# A minibinder on the surface of a Clostridium GRAM domain

The surface this binder covers is built mostly from β-strands and their connecting loops. Part of it is oily, with tryptophan, isoleucine and leucine side chains, and part offers glutamines, an arginine and backbone groups for polar contacts. It belongs to a GRAM domain-containing protein from Clostridium, and the sequence here may be just one domain of that protein.

Target sequence: MNKIDIDKGEKIILWSQGSLWVRDSWRQGYFFLTSRRIVFNNVAKKTLEIKLNNIIKLGIEKRVWILGIRIRQLCIDFEDEQGNKRAFIALGKPKTWSSAIKDSMTLSIAERGIFNGTDSESADNTY

Starting binder, 65 residues in three helices: NEILKLAKKAKKEAKKEYRKYPKPKTQELKQYYYEKAKNKVIKKVGPKMEKLVEDLLFLLFFLDN

This is the structural model for those sequences.
């Protein structure tokens, strides 16, 4: 099932089937990239949520999947209330997702700037 | 050993079954072929290999490999 409850003003950018590494196994489900967060749903349950503003590092690494088979995985370092964490995500188009996440992080910053006017919080500070 | 031999059989059977399907033009066909292939391979290799077969076929149908 590939549905997600989005907040007012939140937009869905991308979605795809994929797998999330959880503790000791890969869980199949659906990933959603929105204007605010990355969400993973497994059997109609939200299993992971990563707010874009909480992402520390984003990359693609070739890592062991199963039976010694190595595949490119999306690797996200992020923080939540519990501290710093890392997610390993297997997707059909990991490069496309990496780019879309980066663009969505940039757009989120621009939207905060527009909403708050032209104060000095802008990354480039050029006016 | 026995677990490794079973896993090699599952890998062989998953690849063999995957090759029987034309390239799906839609996500719905891809999911349909995946479920069909999964059921057939599990019948051949046994229910103890179900999770492995699921992951192998998921790799072939859905993941960057």

Nothing here is measured: the complexes are computer models, and the binding outcomes are predictions drawn from them. In each trial, a script makes substitutions in the parent sequence, meaning the best design so far.

## 1. What do D55Q and F58Y do on the third helix?

Binder D55 rests against target W65, while F58 lies over target Q17, G18 and Q28. The substitutions remove a charge from the first and add a hydroxyl to the second.

The pair is strongly disfavored by the calculation, and the model cannot place the binder reliably. The hydroxyl may lack room, or the longer glutamine may fit poorly, but the effects cannot be separated.

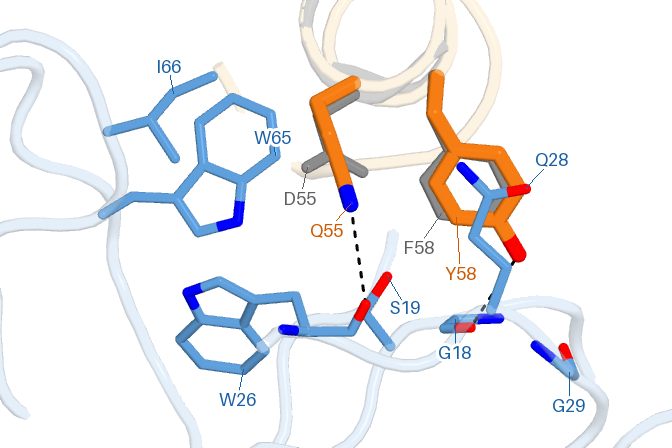
F58Y and D55Q near target G18, Q28 and W65, with old side chains gray, new ones orange and target residues blue. Throughout, dashed lines are the polar contacts of just the one model drawn; the description keeps to bonds found in a majority of the models.

## 2. How do K11W and L63H fare together?

K11, on the binder's first helix, has no steady contact with the target. L63, in the tail after the third helix, nestles against target W65, A90 and L91.

This variant is predicted to bind far worse, with no dependable pose. A polar histidine plausibly suits that oily patch less than leucine does, though the bulky tryptophan could also contribute.

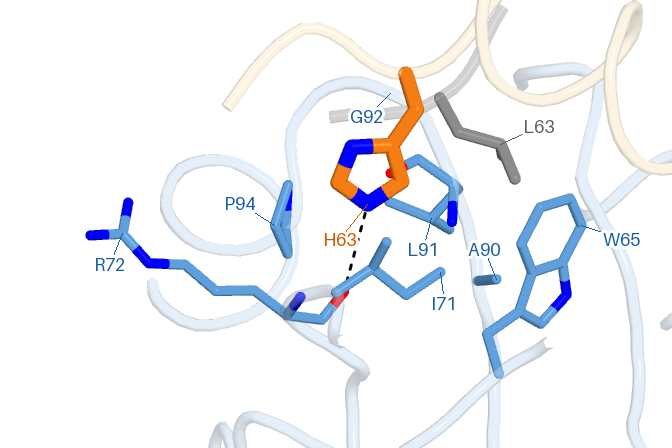
L63H beside target W65, A90 and L91.

## 3. What follows from A7F and D64E?

A7, on the first helix, makes no lasting target contact. D64, in the tail, forms a salt bridge with target R72, hydrogen-bonds backbone to backbone with L91, and touches G92 and P94.

The result is far inferior by the score. Yet E64 keeps the same contacts and F7 reaches target L67, while binder D55 loses its packing on target W65. The large ring may shift the helices, but the contacts alone do not explain so large a drop.

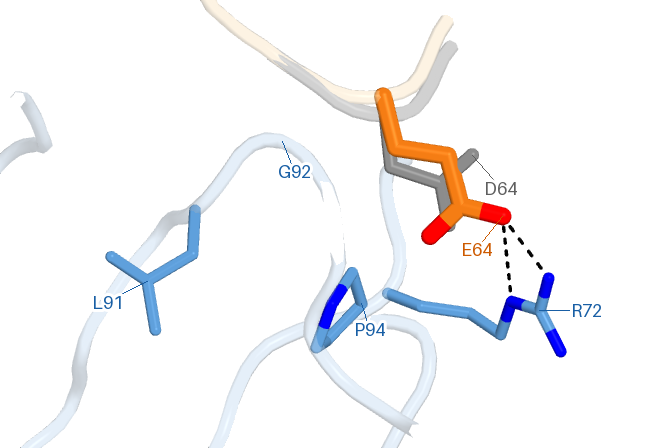
D64E among target R72, L91, G92 and P94.

## 4. What happens with Y34H and L63I?

Y34, on the second helix, hydrogen-bonds to target Q28. L63 is the tail leucine against target W65, A90 and L91.

Together the substitutions are predicted to impair binding severely, and the binder's position becomes uncertain. Histidine may be too short to replace tyrosine's bond, and isoleucine, though still oily, branches closer to the backbone than leucine.

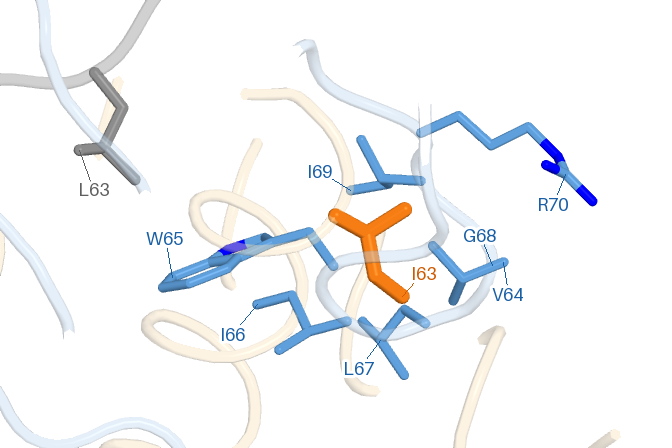
L63I near target W65, I66 and I69, with the variant laid onto the earlier design's pose.

## 5. And if Y34H is paired with L56R?

The change at Y34, the partner of target Q28, now comes with one on the third helix, where L56 leans on target I66 and L67.

The calculation heavily disfavors this combination and finds no convincing pose. Arginine would put a charge against hydrocarbon side chains, a likely cost. Y34H is common to this trial and the previous one, which makes it a suspect without proving the case.

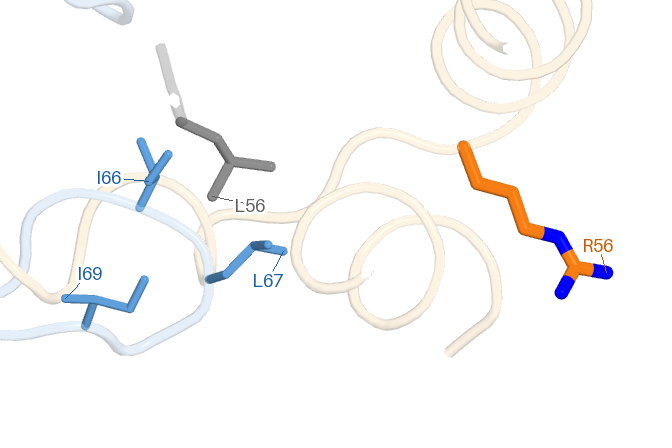
L56R near target I66, L67 and I69, with the variant overlaid on the earlier design's pose.

## 6. What do Q27L and Y34A do on the second helix?

Binder Q27 hydrogen-bonds to target Q17, and Y34 to target Q28. Both give way to nonpolar residues.

Predicted binding is much worse, and no trustworthy complex emerges. Neither new side chain can form a hydrogen bond. Every variant lacking Y34 has fared badly, so losing the tyrosine is a plausible cause, although it never changes alone.

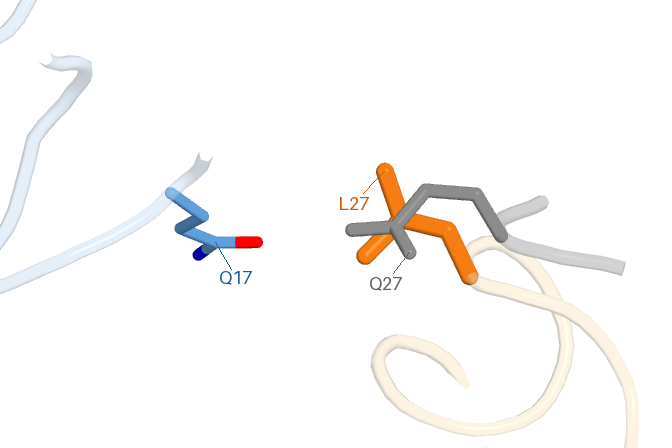
Q27L next to target Q17.

## 7. How does the tail respond to L63V and D64V?

L63 packs against target W65, A90 and L91, while D64 pairs with target R72 and the backbone of L91.

The double valine is far inferior by the score and has no well-defined placement. Valine has less reach than leucine and no charge to offer the arginine. Its branching could also alter the path of the tail's backbone.

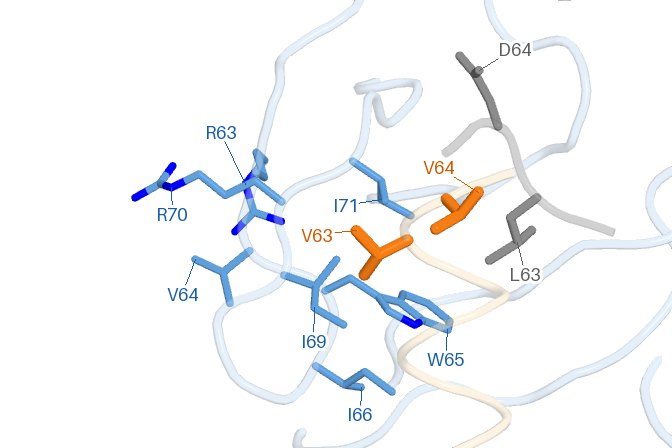
L63V and D64V near target W65, I69 and I71, with the variant superimposed on the earlier design's pose.

## 8. What comes of K11M and L52V?

K11 has no regular partner on the target, whereas L52, on the third helix, touches target L67.

This pair is predicted to improve binding and becomes the parent sequence. M11 makes no steady contact, and V52 only grazes target I66 and L67. Elsewhere, binder D55 gains a hydrogen bond involving the backbone with target W65, and F58 now packs on that tryptophan too. The smaller valine may let the helix settle, but neither substitution can take sole credit.

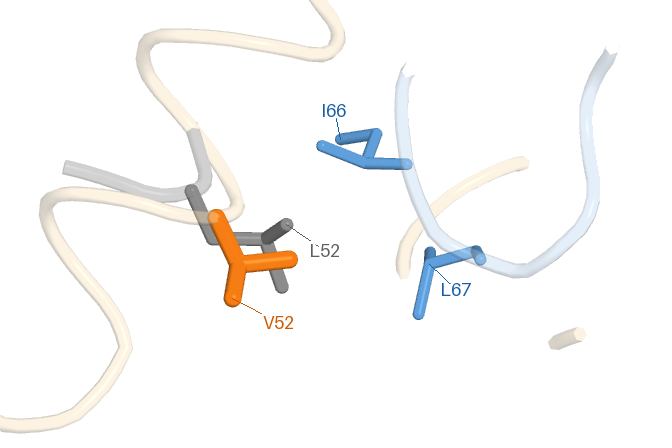
L52V beside target I66 and L67.

## 9. What is the effect of D55N and L59Y?

D55 now bonds to target W65 and packs on W65 and I66. L59, one helical turn along, sits against target W65 and I69.

The calculation disfavors the variant by a wide margin. N55 keeps only the packing on W65, and Y59 trades target I69 for I71. Binder M11 reaches target I69 and L56 swaps target L67 for W65, but F58 leaves W65 and K51 loses its bond to the backbone of target W26. The tyrosine ring may be nudging the helix out of position.

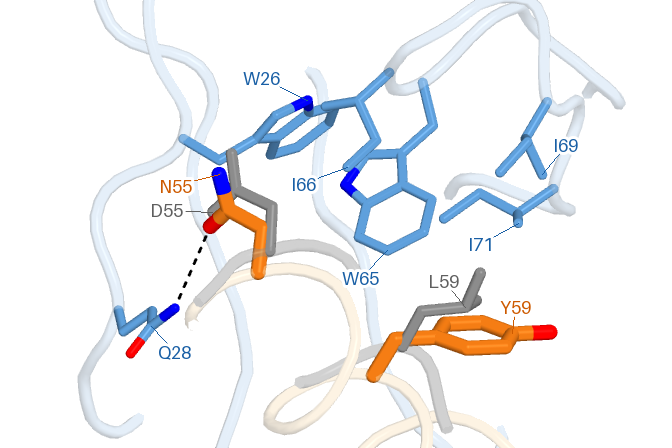
D55N and L59Y around target W65, I66, I69 and I71.

## 10. Where do L59R and D64E lead?

L59 lies on target W65 and I69. D64 engages target R72, the backbone of L91, and P94.

The variant is predicted to bind much worse. R59 touches target W65 and I71, while E64 loses aspartate's contacts and merely brushes I71. Binder D55 also loses its bond to target W65, and F58 its packing there. Since glutamate kept the salt bridge in trial 3, a charged arginine in the oily patch may be what unsettles the interface.

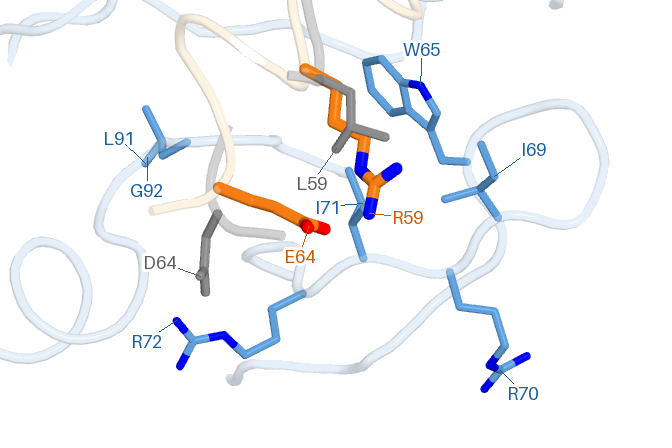
L59R and D64E near target W65, I71, R72 and L91.

## 11. What about Q27P with L56A?

In the current parent sequence, Q27 rests on target W15, and L56 on target I66 and L67.

These substitutions are favored by the calculation, and both are carried forward. P27 has no steady target contact, and A56 just skims target I66, so new contacts at these sites do not explain the gain. Alanine may relieve crowding, which would also fit the poor result with arginine, or proline may stiffen the start of the second helix.

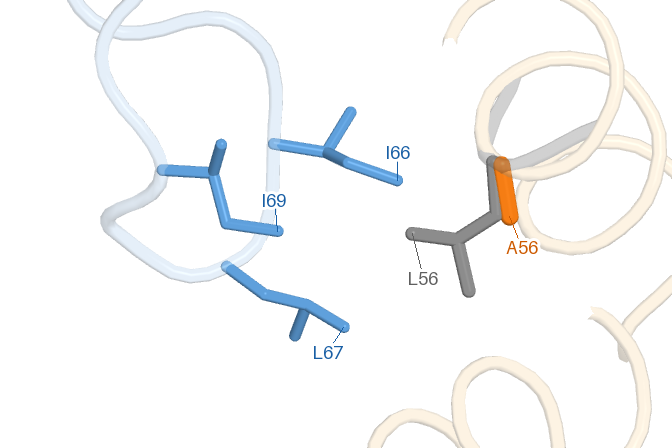
L56A near target I66, L67 and I69.

## 12. How do M11E and L59F play out?

With the latest parent sequence, M11 reaches target L67 and I69. L59 still meets target W65 and I69.

The changes are predicted to impair binding sharply, leaving no reliable pose. Glutamate would bring a charge to a greasy surface, and phenylalanine, like tyrosine earlier, may be too broad for position 59.

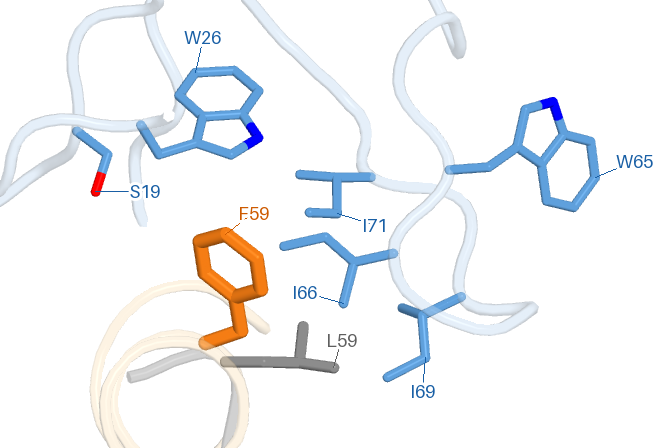
L59F among target W65, I66, I69 and I71.

## 13. What do the amide and acid swaps Q31E and D64N do?

Q31, on the second helix, hydrogen-bonds to target Q17. In this parent's model, D64 only lightly touches target I71 and G92.

The variant is inferior by the score. E31 keeps the bond to Q17 and adds one to target Y30, while N64 just grazes G92. The contacts offer no clear explanation, though removing a negative charge near target R72 could outweigh the added bond.

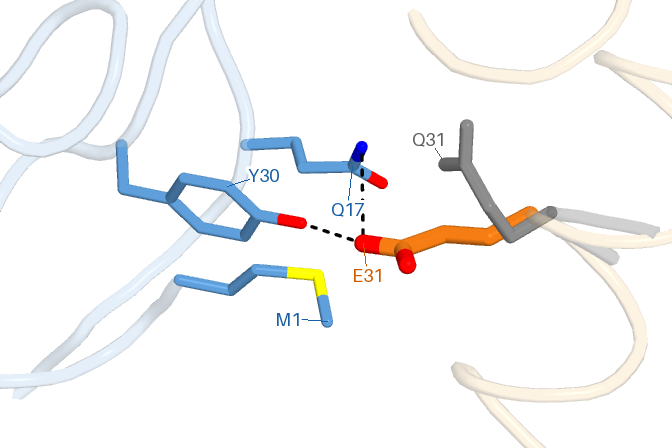
Q31E with target Q17 and Y30.

## 14. What if M11L and L59M exchange side chains?

M11 covers target L67 and I69, and L59 covers target W65 and I69.

The exchange is predicted to bind better, making it the new parent sequence. L11 keeps methionine's contacts, while M59 holds W65 and I69 and adds target I71. Binder L63 also reaches I71, and D64 recovers its backbone bond to target L91. Slim, flexible and uncharged, methionine may fit where rings and arginine did not, though L11 could share the credit.

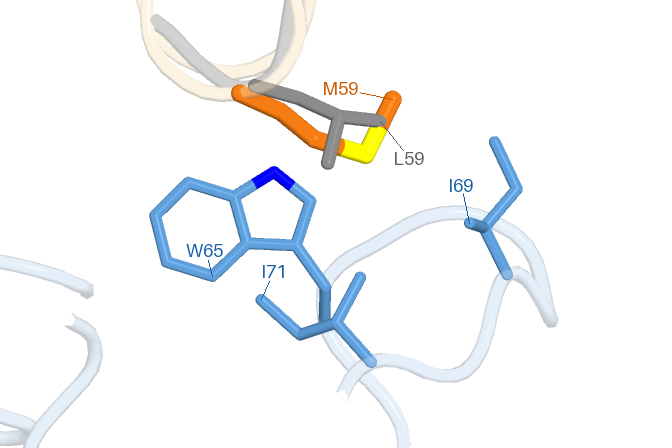
L59M against target W65, I69 and I71.

## 15. What results from A7G and F62L?

A7 now packs on target L67. F62, at the end of the third helix, lies against target Q17 and forms a backbone-to-backbone bond with G92.

This pair is strongly disfavored by the calculation. G7 hardly meets L67, and L62 keeps Q17 but loses the G92 bond. Binder E54 gains a bond to target Q28, but L11 loses target I69 and D55 loses its hold on W65. Glycine may loosen the first helix, and the phenyl ring may help position the third.

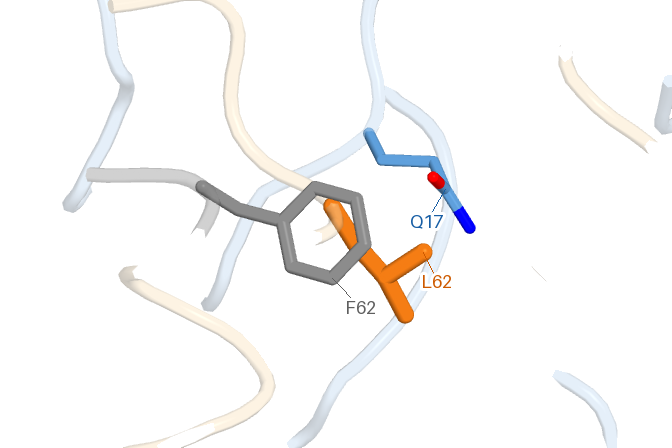
F62L next to target Q17.

## 16. What changes with L11F and D55E?

L11 sits on target L67 and I69, while D55 bonds to target W65 and packs on W65 and I66.

The larger pair is predicted to bind far worse. F11 keeps leucine's contacts and adds target I66, and E55 keeps all of aspartate's. The contacts do not account for the decline, though the extra bulk could strain the fit.

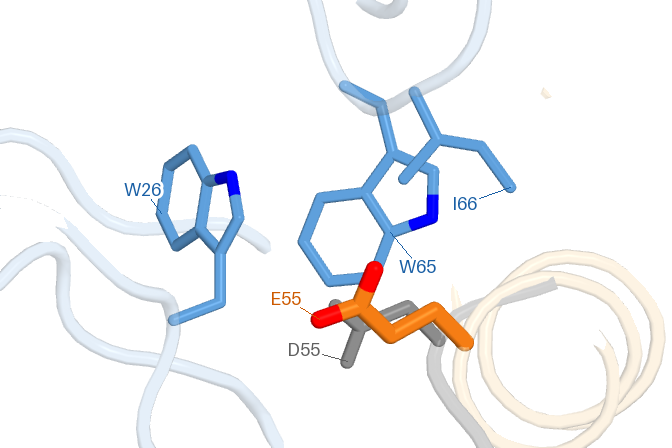
D55E near target W26, W65 and I66.

## What the predictions favor on this target

The best design is that of trial 14, which carries K11L, Q27P, L52V, L56A and L59M relative to the start. It is far superior to the starting binder by the score, and its interface is modeled with confidence.

Final sequence: NEILKLAKKALKEAKKEYRKYPKPKTPELKQYYYEKAKNKVIKKVGPKMEKVVEDALFMLFFLDN

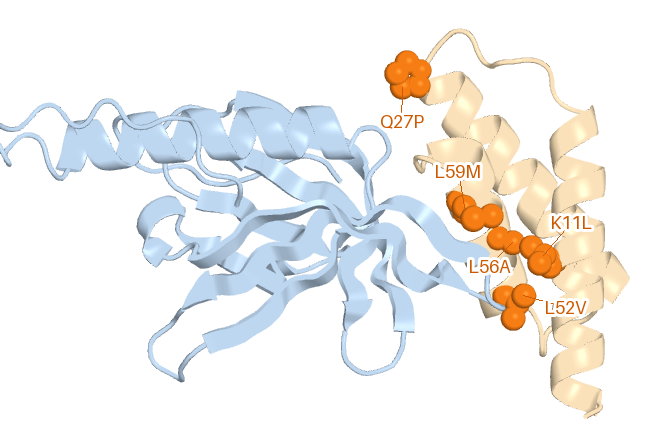
The whole final complex, with the target pale blue, the binder pale orange and side chains that differ from the start as orange spheres.

The predictions favor nonpolar side chains of moderate size on the target's oily surface. Binder L11 covers target L67 and I69, flexible M59 spans target W65, I69 and I71, and L63 meets target W65, I71, A90 and L91. Around them, smaller residues do well: alanine at binder positions 7 and 56, and valine at 52.

The favored design also keeps its polar links. Binder Q31 bonds to target Q17, Y34 to target Q28, K51 to the backbone of target W26, and the short D55 to target W65. Aromatic F58 and F62 lie against target Q17. The backbones of binder F62 and D64 pair with target G92 and L91, and D64's acid meets target R72.

The calculation disfavors variants with rings at binder positions 7, 11 or 59, charges facing the oily patch, or replacements for Y34, D55, L63 or D64. Because the substitutions come in pairs, these preferences are inferences. Overall, the predictions favor a close, uncrowded fit with the polar links intact, and an added contact is no guarantee of a better design.